Designing a minibinder against a CdiA tRNA nuclease domain

An arginine, with its long, positively charged side chain, stands on a helix at this site on the target, a tRNA nuclease CdiA C-terminal domain-containing protein from Bacteroidota. A loop and a strand complete the site. All structures and binding effects here are computed predictions, not measurements.

Target sequence: MEYKDKCSLLSTDSKIKCEENKRKIIFNNSKRESVRKITVDGCQITDGVRCDYLIAHNKNEYFIELKGEDIKHAFEQLKNSINILGAKDCVKRICFVISSRSPLISAEIQNIRIQFKRKYKSDLIVKNNNFEVEL

Starting binder: QEPPLSLEEKIDLAGSYQEAYQDDKQYFKDMPQDIQDQIQALKNSSGSSQTRQQMLQKIVKSVQHLQQDKQQAPQEEKDFLKFLLEKLSQ

Predicted complex (target, then binder):
């Protein structure tokens, strides 16, 4: 599926931010390379469950869900977004859940991380409130 | 039924104990330095599959012993260590 122009922003900013209320993830782009930010929720995907944002940089994909409490639903949102938007030639894929929920690490989450790697060719990272990624 | 974990998946799972200690301090306390060192050594190893499996078994034995000291730990840590041992011992 191609990105809709109205949902896609190409940027060379040194920081690309995805934020919802008290939760954020920042992509540090110190080399000021070309980075694409796709607004997924309410724009690129309008039917079915979907995540909030997709960051595309080179052949790397970063799917982002900013979620208050319902982490299990966040995983389904990410899986569906990968199924619709994931590129076949993707070199690296990472999903992020930025959550207010605690605890972050459990047996259940480790099983889901294994599933993401095996079935979606994606790492899965769950962090509390804020996180920064180096591009 | 999910297939058993590969060696690489077991190594990643062992590393998740270190992540839990770093990220969930409320629930994961007093991770022994020898276990941290063993996990790091395994992650950095370029040795044979047999050598890496032996390193993994040393971690399993260390965690089995640690469980005896964790009876008063938060339930979340105890559940995680039980899960870790079940999967690493496959």
């Amino acid at each position: 599926m191609e990105y809709k122009d109205k949902c896609s922003l190409l940027s060379t900013d040194s920081k690309i931010k995805c934020e919802e209320n008290k939760r954020k993830i920042i992509f540090n782009n110190s080399k000021r390379e070309s980075v694409r930010k796709i607004t997924v929720d309410g724009c690129q995907i309008t039917d079915g469950v979907r995540c909030d944002y997709l960051i595309a940089h080179n052949k790397n994909e970063y799917f982002i869900e900013l979620k208050g409490e319902d982490i299990k639903h966040a995983f389904e949102q990410l899986k569906n977004s990968i199924n619709i938007l994931g590129a076949k030639d993707c070199v690296k894929r990472i999903c992020f859940v930025i959550s207010s929920r605690s605890p972050l690490i459990s047996a259940e989450i480790q099983n889901i991380r294994i599933q993401f790697k095996r079935k979606y060719k994606s790492d899965l990272i769950v962090k509390n409130n804020n996180f920064e990624v180096e591009l | 039924q999910e297939p058993p974990l590969s060696l690489e998946e077991k190594i990643d799972l062992a590393g998740s104990y270190q992540e839990a200690y770093q990220d969930d301090k409320q629930y994961f306390k007093d991770m022994p330095q020898d276990i941290q060192d063993q996990i790091q050594a395994l992650k950095n190893s370029s040795g044979s599959s047999q050598t890496r499996q032996q390193m993994l078994q040393k971690i399993v034995k260390s965690v089995q012993h640690l469980q005896q000291d964790k009876q008063q730990a938060p339930q979340e840590e105890k559940d995680f260590l039980k899960f870790l041992l079940e999967k690493l011992s496959q």

The binder has 90 residues, and every residue numbered above 100 belongs to the target. Each trial alters the incumbent, the best binder so far.

1. Is binding impaired by Phe83Ala? Not at all; it is predicted to be enhanced. In helix 4, Phe83 lies against Ala107, Gln110 and Asn111, whereas alanine only grazes Ala107. Leu13 and Ala20 lose contacts, but Ser16 and Tyr17 now engage Gln110, and Glu19 switches from Arg113 to Lys127. Removing the ring may let helix 1 settle better. This variant becomes the incumbent.

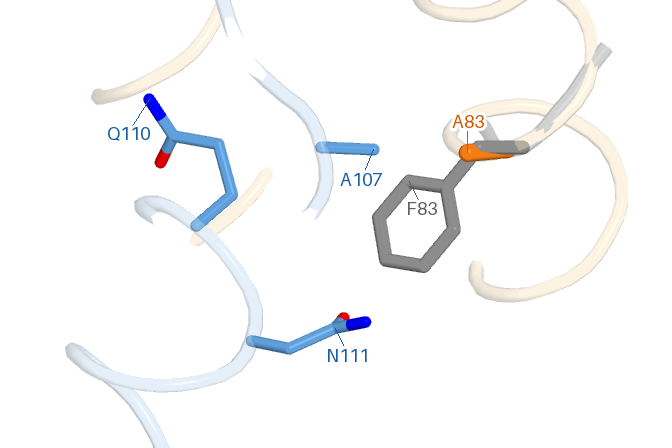
Phe83Ala beside Ala107, Gln110 and Asn111, with the old side chain gray, the new one orange and target residues blue. The close-ups each come from a single predicted structure, whose polar contacts are dashed; the text follows the consensus of the predictions, so the two can differ.

2. Would swapping the incumbent for the Asp23Ser variant improve our hit? No, it is a large predicted setback. Asp23, in helix 1, forms a salt bridge with Lys127, while the uncharged serine merely brushes Ile105. Glu19 also leaves Lys127, so the lysine's loss of acidic partners is a likely cause.

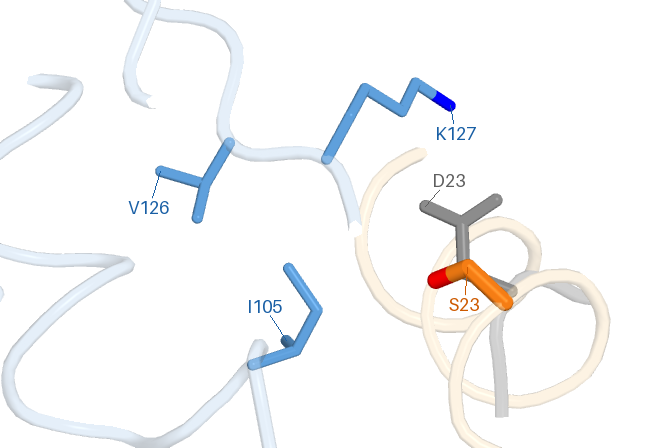
Asp23Ser with Ile105, Val126 and Lys127.

3. After Pro3Glu and Ala73His, how well does this binder bind? Probably far less well than before. Loop residue Pro3 rests on Arg118 and hydrogen-bonds to it through the backbone; glutamate hardly reaches it, despite the favorable charge. Position 73, in another loop, has no steady target contact either way. Proline's rigidity may matter, but the two effects cannot be separated.

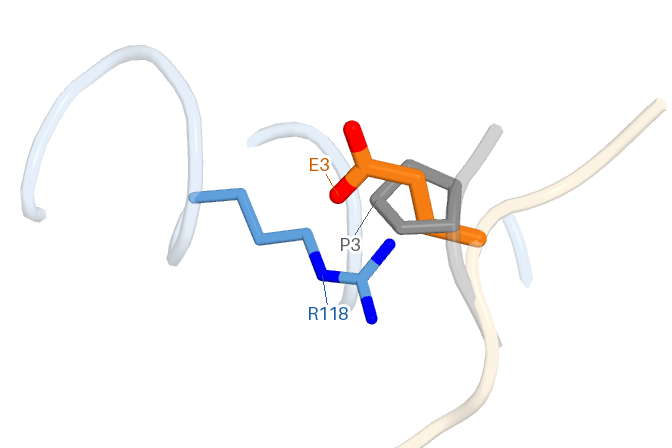
Pro3Glu with Arg118.

4. Is binding impaired by Gln36Lys? No, the prediction is that it improves. Neither side chain at this helix 2 position steadily touches the target. Elsewhere Asp24 gains packing against Ile105, but the contacts offer no clear explanation. Lys36 joins Ala83 in the incumbent.

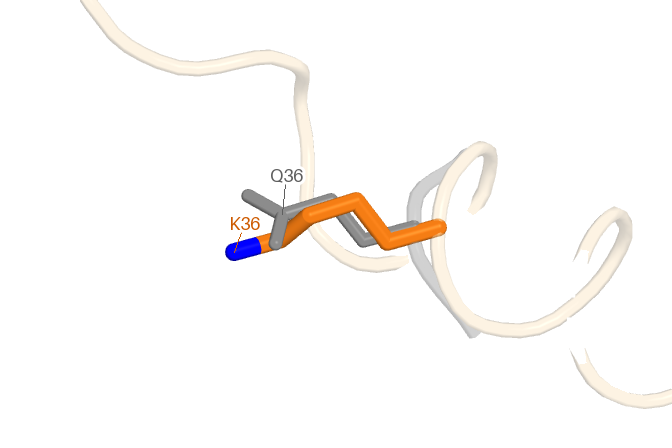
Gln36Lys, with no target residue near enough to draw.

5. Would adopting Leu13Gly improve our hit? No, it is a severe computed setback. Leu13 only lightly touches Gln110 and Ile114, yet with glycine no reliable binding arrangement emerges. Glycine favors flexibility and offers no side chain for packing, so it may destabilize helix 1.

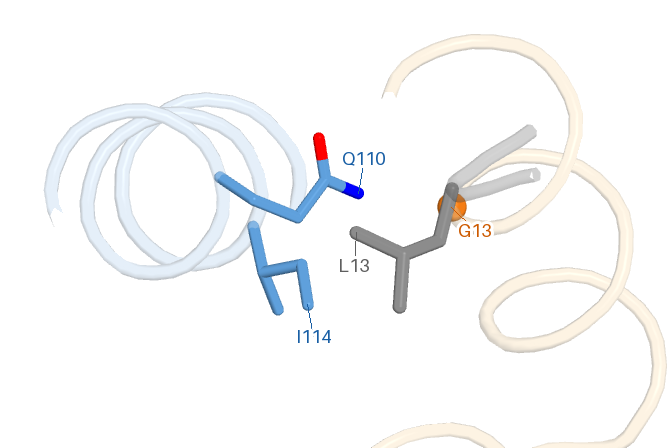
Leu13Gly with Gln110 and Ile114.

6. After Tyr17Ala and Phe80Lys, how well does the binder bind? Probably much less well. Tyr17 in helix 1 leans on Gln110, and Phe80 in helix 4 covers Ile105, Ser106, Ala107 and Gln110. The variant cannot be placed on the target with confidence. Losing a ring or bringing charge to a partly nonpolar patch could each be responsible.

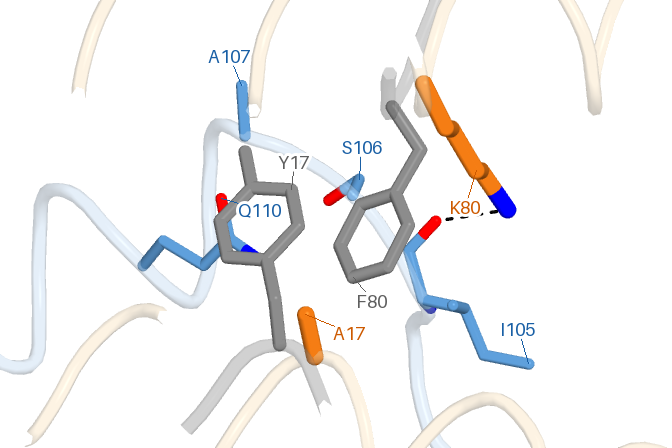
Phe80Lys and Tyr17Ala with Ile105, Ser106, Ala107 and Gln110.

7. Is binding impaired by Glu9Gln? Yes, heavily, according to the prediction. Glu9 in helix 1 makes a salt bridge with Arg118, which glutamine scarcely contacts. Ser16 also loses its hydrogen bond to Arg113. Because glutamine is similar in size but neutral, the negative charge appears to be what counts.

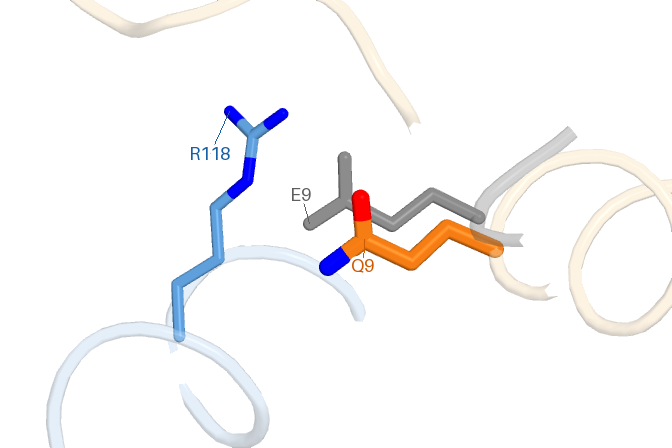
Glu9Gln with Arg118.

8. Would exchanging the incumbent for the Asp24Asn variant improve our hit? No, it is a modelled setback. Asp24, in helix 1, sits against Pro103, Leu104 and Ile105 and hydrogen-bonds to the backbone of the latter two. Asparagine keeps the Leu104 bond but lets go of Ile105. An amide has one accepting oxygen where a carboxylate has two, which may explain the loss.

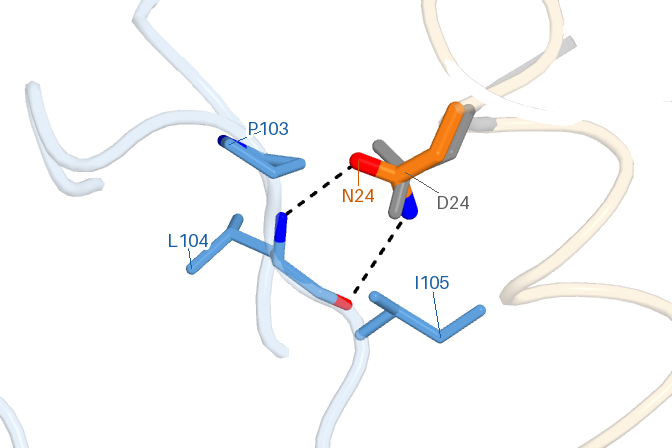
Asp24Asn with Pro103, Leu104 and Ile105.

9. After Ser16Trp, how well does the binder bind? Probably far less well. In helix 1, serine's hydrogen bonds to Gln110 and Arg113 give way to packing against those residues and Ile109. Meanwhile Tyr17 loses its contact with Gln110, Tyr21 with Ile105 and Asp24 with Leu104. The double ring may be too wide for the rest of the helix to sit well.

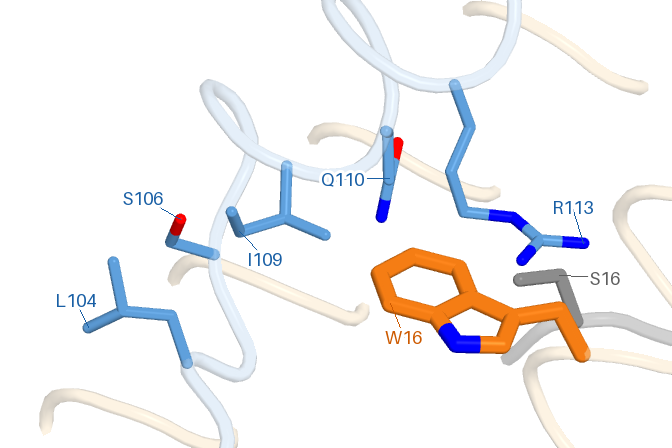
Ser16Trp with Leu104, Ser106, Ile109, Gln110 and Arg113.

10. Is binding impaired by Ser6Tyr? Yes, a steep decline is predicted. At this loop position, both side chains only skim Arg118. Ser16 trades its hydrogen bond to Arg113 for simple packing, but the contacts do not account for so large an effect.

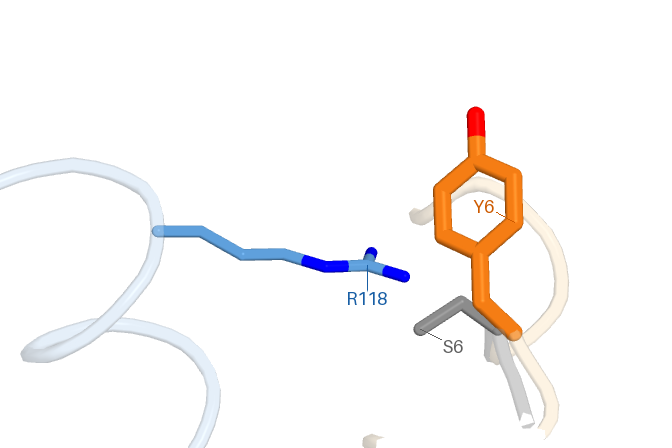
Ser6Tyr with Arg118.

11. Would switching to Asp23Phe improve our hit? No, the expected setback is large. Aspartate pairs with Lys127, whereas phenylalanine leaves the complex without a dependable model. A small polar residue and a large nonpolar one have now both done poorly here, suggesting a need for negative charge.

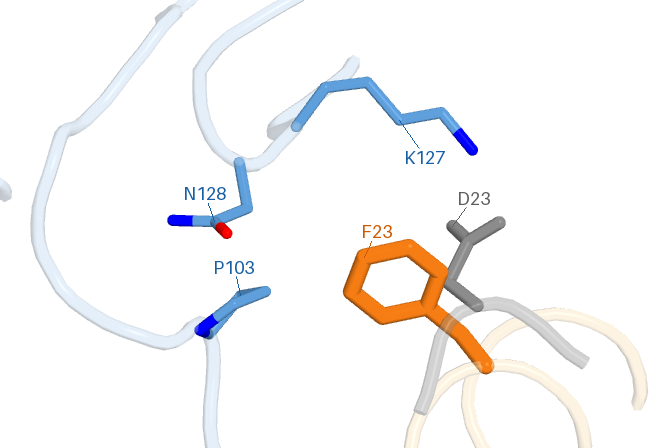
Asp23Phe with Pro103, Lys127 and Asn128.

12. After Leu5Phe, how well does the binder bind? Probably much less well. Both leucine and phenylalanine reach from the opening loop to Ile114. Lys87 gains a hydrogen bond to Asn111, while Ser16 loses one to Arg113. The ring may fit the loop poorly, though the contacts leave the cause unclear.

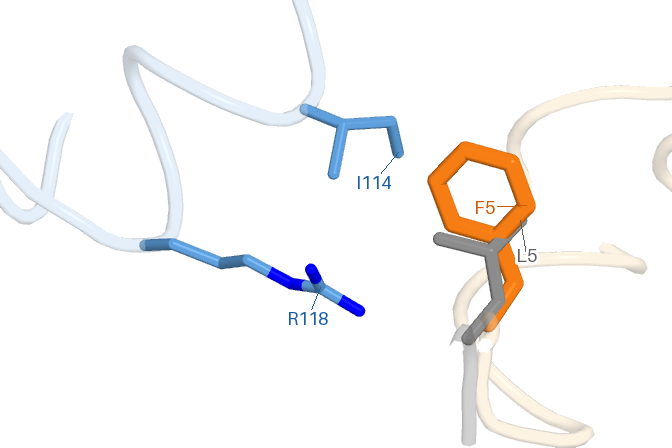
Leu5Phe with Ile114 and Arg118.

13. Is binding impaired by Leu5Asp with Tyr27Trp? Yes, badly, in the computation. Leu5 lies on Ile114, and Tyr27, in the loop after helix 1, hydrogen-bonds to Ser102 and rests on Ser102 and Pro103. The variant finds no convincing placement. Charge beside an isoleucine and extra bulk at the target loop are both plausible causes.

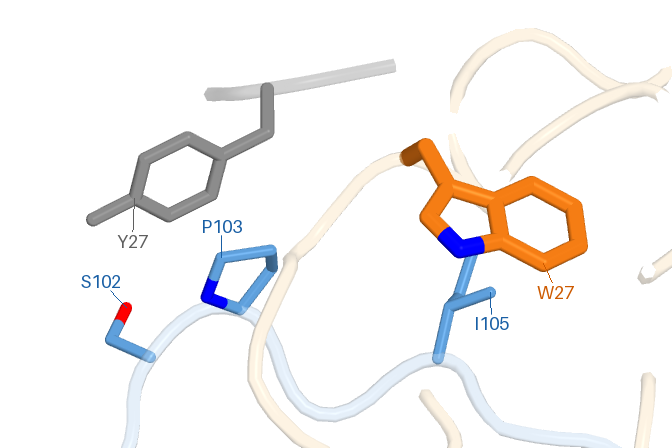
Tyr27Trp, laid onto the earlier design's pose, with Ser102, Pro103 and Ile105.

14. Would swapping the incumbent for the variant with Ser16Tyr and Asp24Asn improve our hit? Yes, it is a predicted improvement. Tyr16 replaces serine's hydrogen bonds with packing across Gln110, Arg113 and Ile114, while Asn24 holds only Leu104. Asp12 gains a salt bridge with Lys117, and Glu9 packs against Arg118 and takes over Ile114 from Leu5. Since Asp24Asn alone was unfavorable, tyrosine probably supplies the gain, its narrower ring fitting better than tryptophan's. Both replacements enter the incumbent.

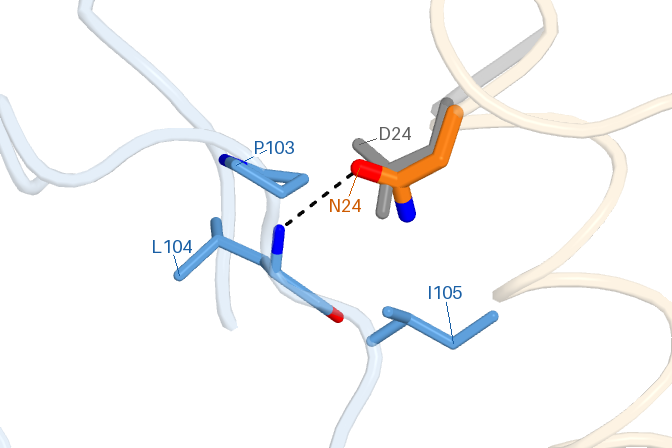
Asp24Asn with Pro103, Leu104 and Ile105.

15. After Glu9Val and Tyr17Trp, how well does the binder bind? Probably far less well. Valine touches Ile114 and Lys117 but gives up the Arg118 salt bridge. Tryptophan loses tyrosine's hold on Ala107 and Gln110, and Asp12 ends up near the like-charged Asp123. The result agrees with Glu9Gln, although either replacement could contribute.

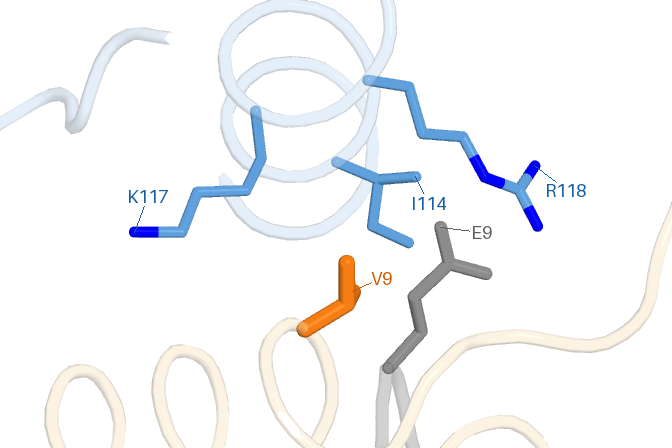
Glu9Val with Ile114, Lys117 and Arg118.

16. Is binding impaired by Phe28Trp? Yes, it is predicted to suffer greatly. Loop residue Phe28 nestles against Pro103 and Ile105, while tryptophan only grazes Ser106. Glu9 and Tyr16 also leave Ile114, and Asp12 moves from Lys117 to Arg113. The larger ring seems not to fit this nonpolar patch.

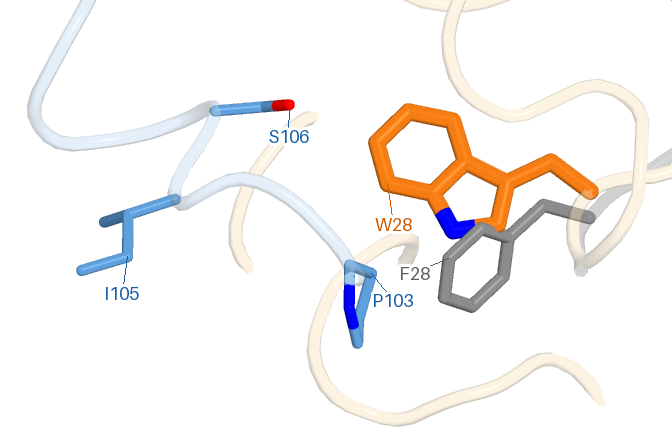
Phe28Trp with Pro103, Ile105 and Ser106.

17. Would taking up Lys87Arg improve our hit? No, the computed change is lateral. Lys87 in helix 4 hardly meets Asn111, whereas arginine hydrogen-bonds to it. A bond at the interface's edge may gain little over bonding to water. The incumbent keeps lysine.

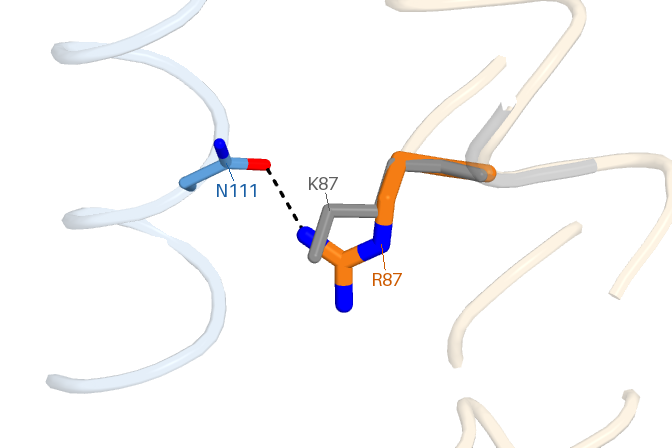
Lys87Arg with Asn111.

18. After Glu19Lys, how well does the binder bind? Probably much less well. Glu19 in helix 1 forms a salt bridge with Arg113, but lysine finds no lasting partner. Asp12 shifts from Lys117 to Arg113, and Glu9 loses packing. A positive charge is presumably repelled by this basic surface.

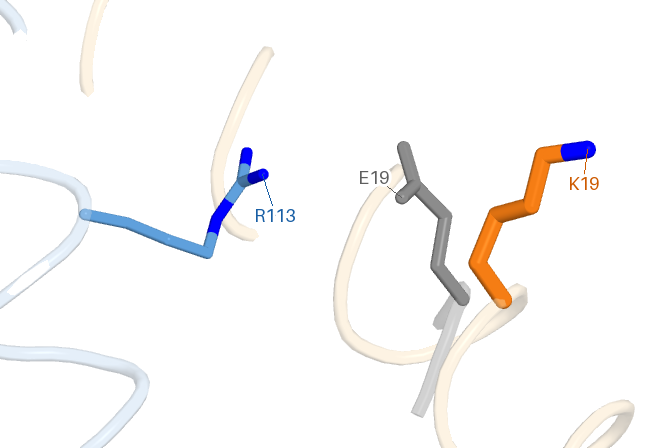
Glu19Lys with Arg113.

19. Is binding impaired by Tyr27Trp alone? Yes, the modelled loss is large. Like tyrosine, tryptophan hydrogen-bonds to Ser102 and rests on Pro103. Farther away, however, Glu9 stops packing on Ile114 and Arg118, and Asp12 again leaves Lys117 for Arg113. The added bulk may shift the whole binder.

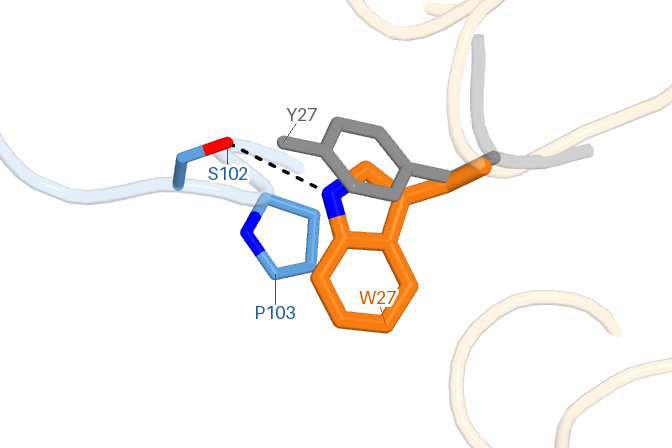
Tyr27Trp with Ser102 and Pro103.

The best design overall comes from trial 14 and carries Ser16Tyr, Asp24Asn, Gln36Lys and Phe83Ala. It is predicted to bind far better than the starting binder, and its interface is modelled with confidence.

Final binder: QEPPLSLEEKIDLAGYYQEAYQDNKQYFKDMPQDIKDQIQALKNSSGSSQTRQQMLQKIVKSVQHLQQDKQQAPQEEKDFLKALLEKLSQ

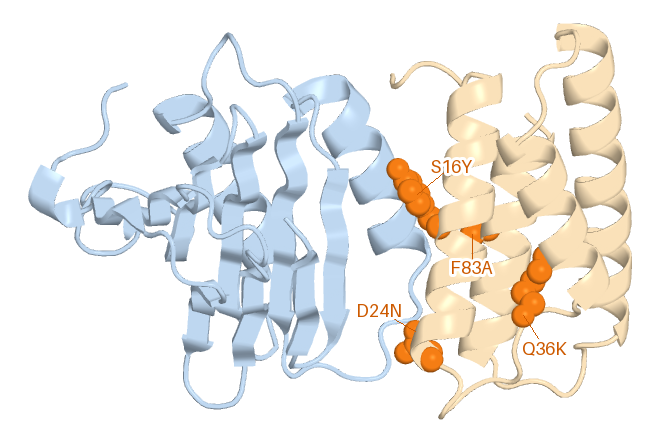
The final complex, with the target pale blue, the binder pale orange and side chains that differ from the start as orange spheres.

The predictions favor acidic side chains facing this target's basic ones: Glu9 for Arg118, Glu19 for Arg113 and Asp23 for Lys127. Glu2 and Asp12 add salt bridges, though neither is tested directly, and the backbone of Pro3 and Pro4 also holds Arg118.

They also favor packing of the right size. Leu13, Tyr16 and Tyr17 cover the target helix around Gln110, while Tyr27, Phe28 and Phe80 cover Ser102, Pro103 and the stretch from Ile105 to Ala107. Position 24 suits a hydrogen-bonding partner for the Leu104 backbone, with aspartate ahead of asparagine in the one direct comparison. Position 83 does better with alanine than with phenylalanine, and Lys36 helps for unclear reasons.

The changes to avoid, on these predictions, are removing or reversing the negative charge at 9, 19 or 23, glycine at 13, aromatic rings at 5 or 6, and tryptophan at 16, 27 or 28.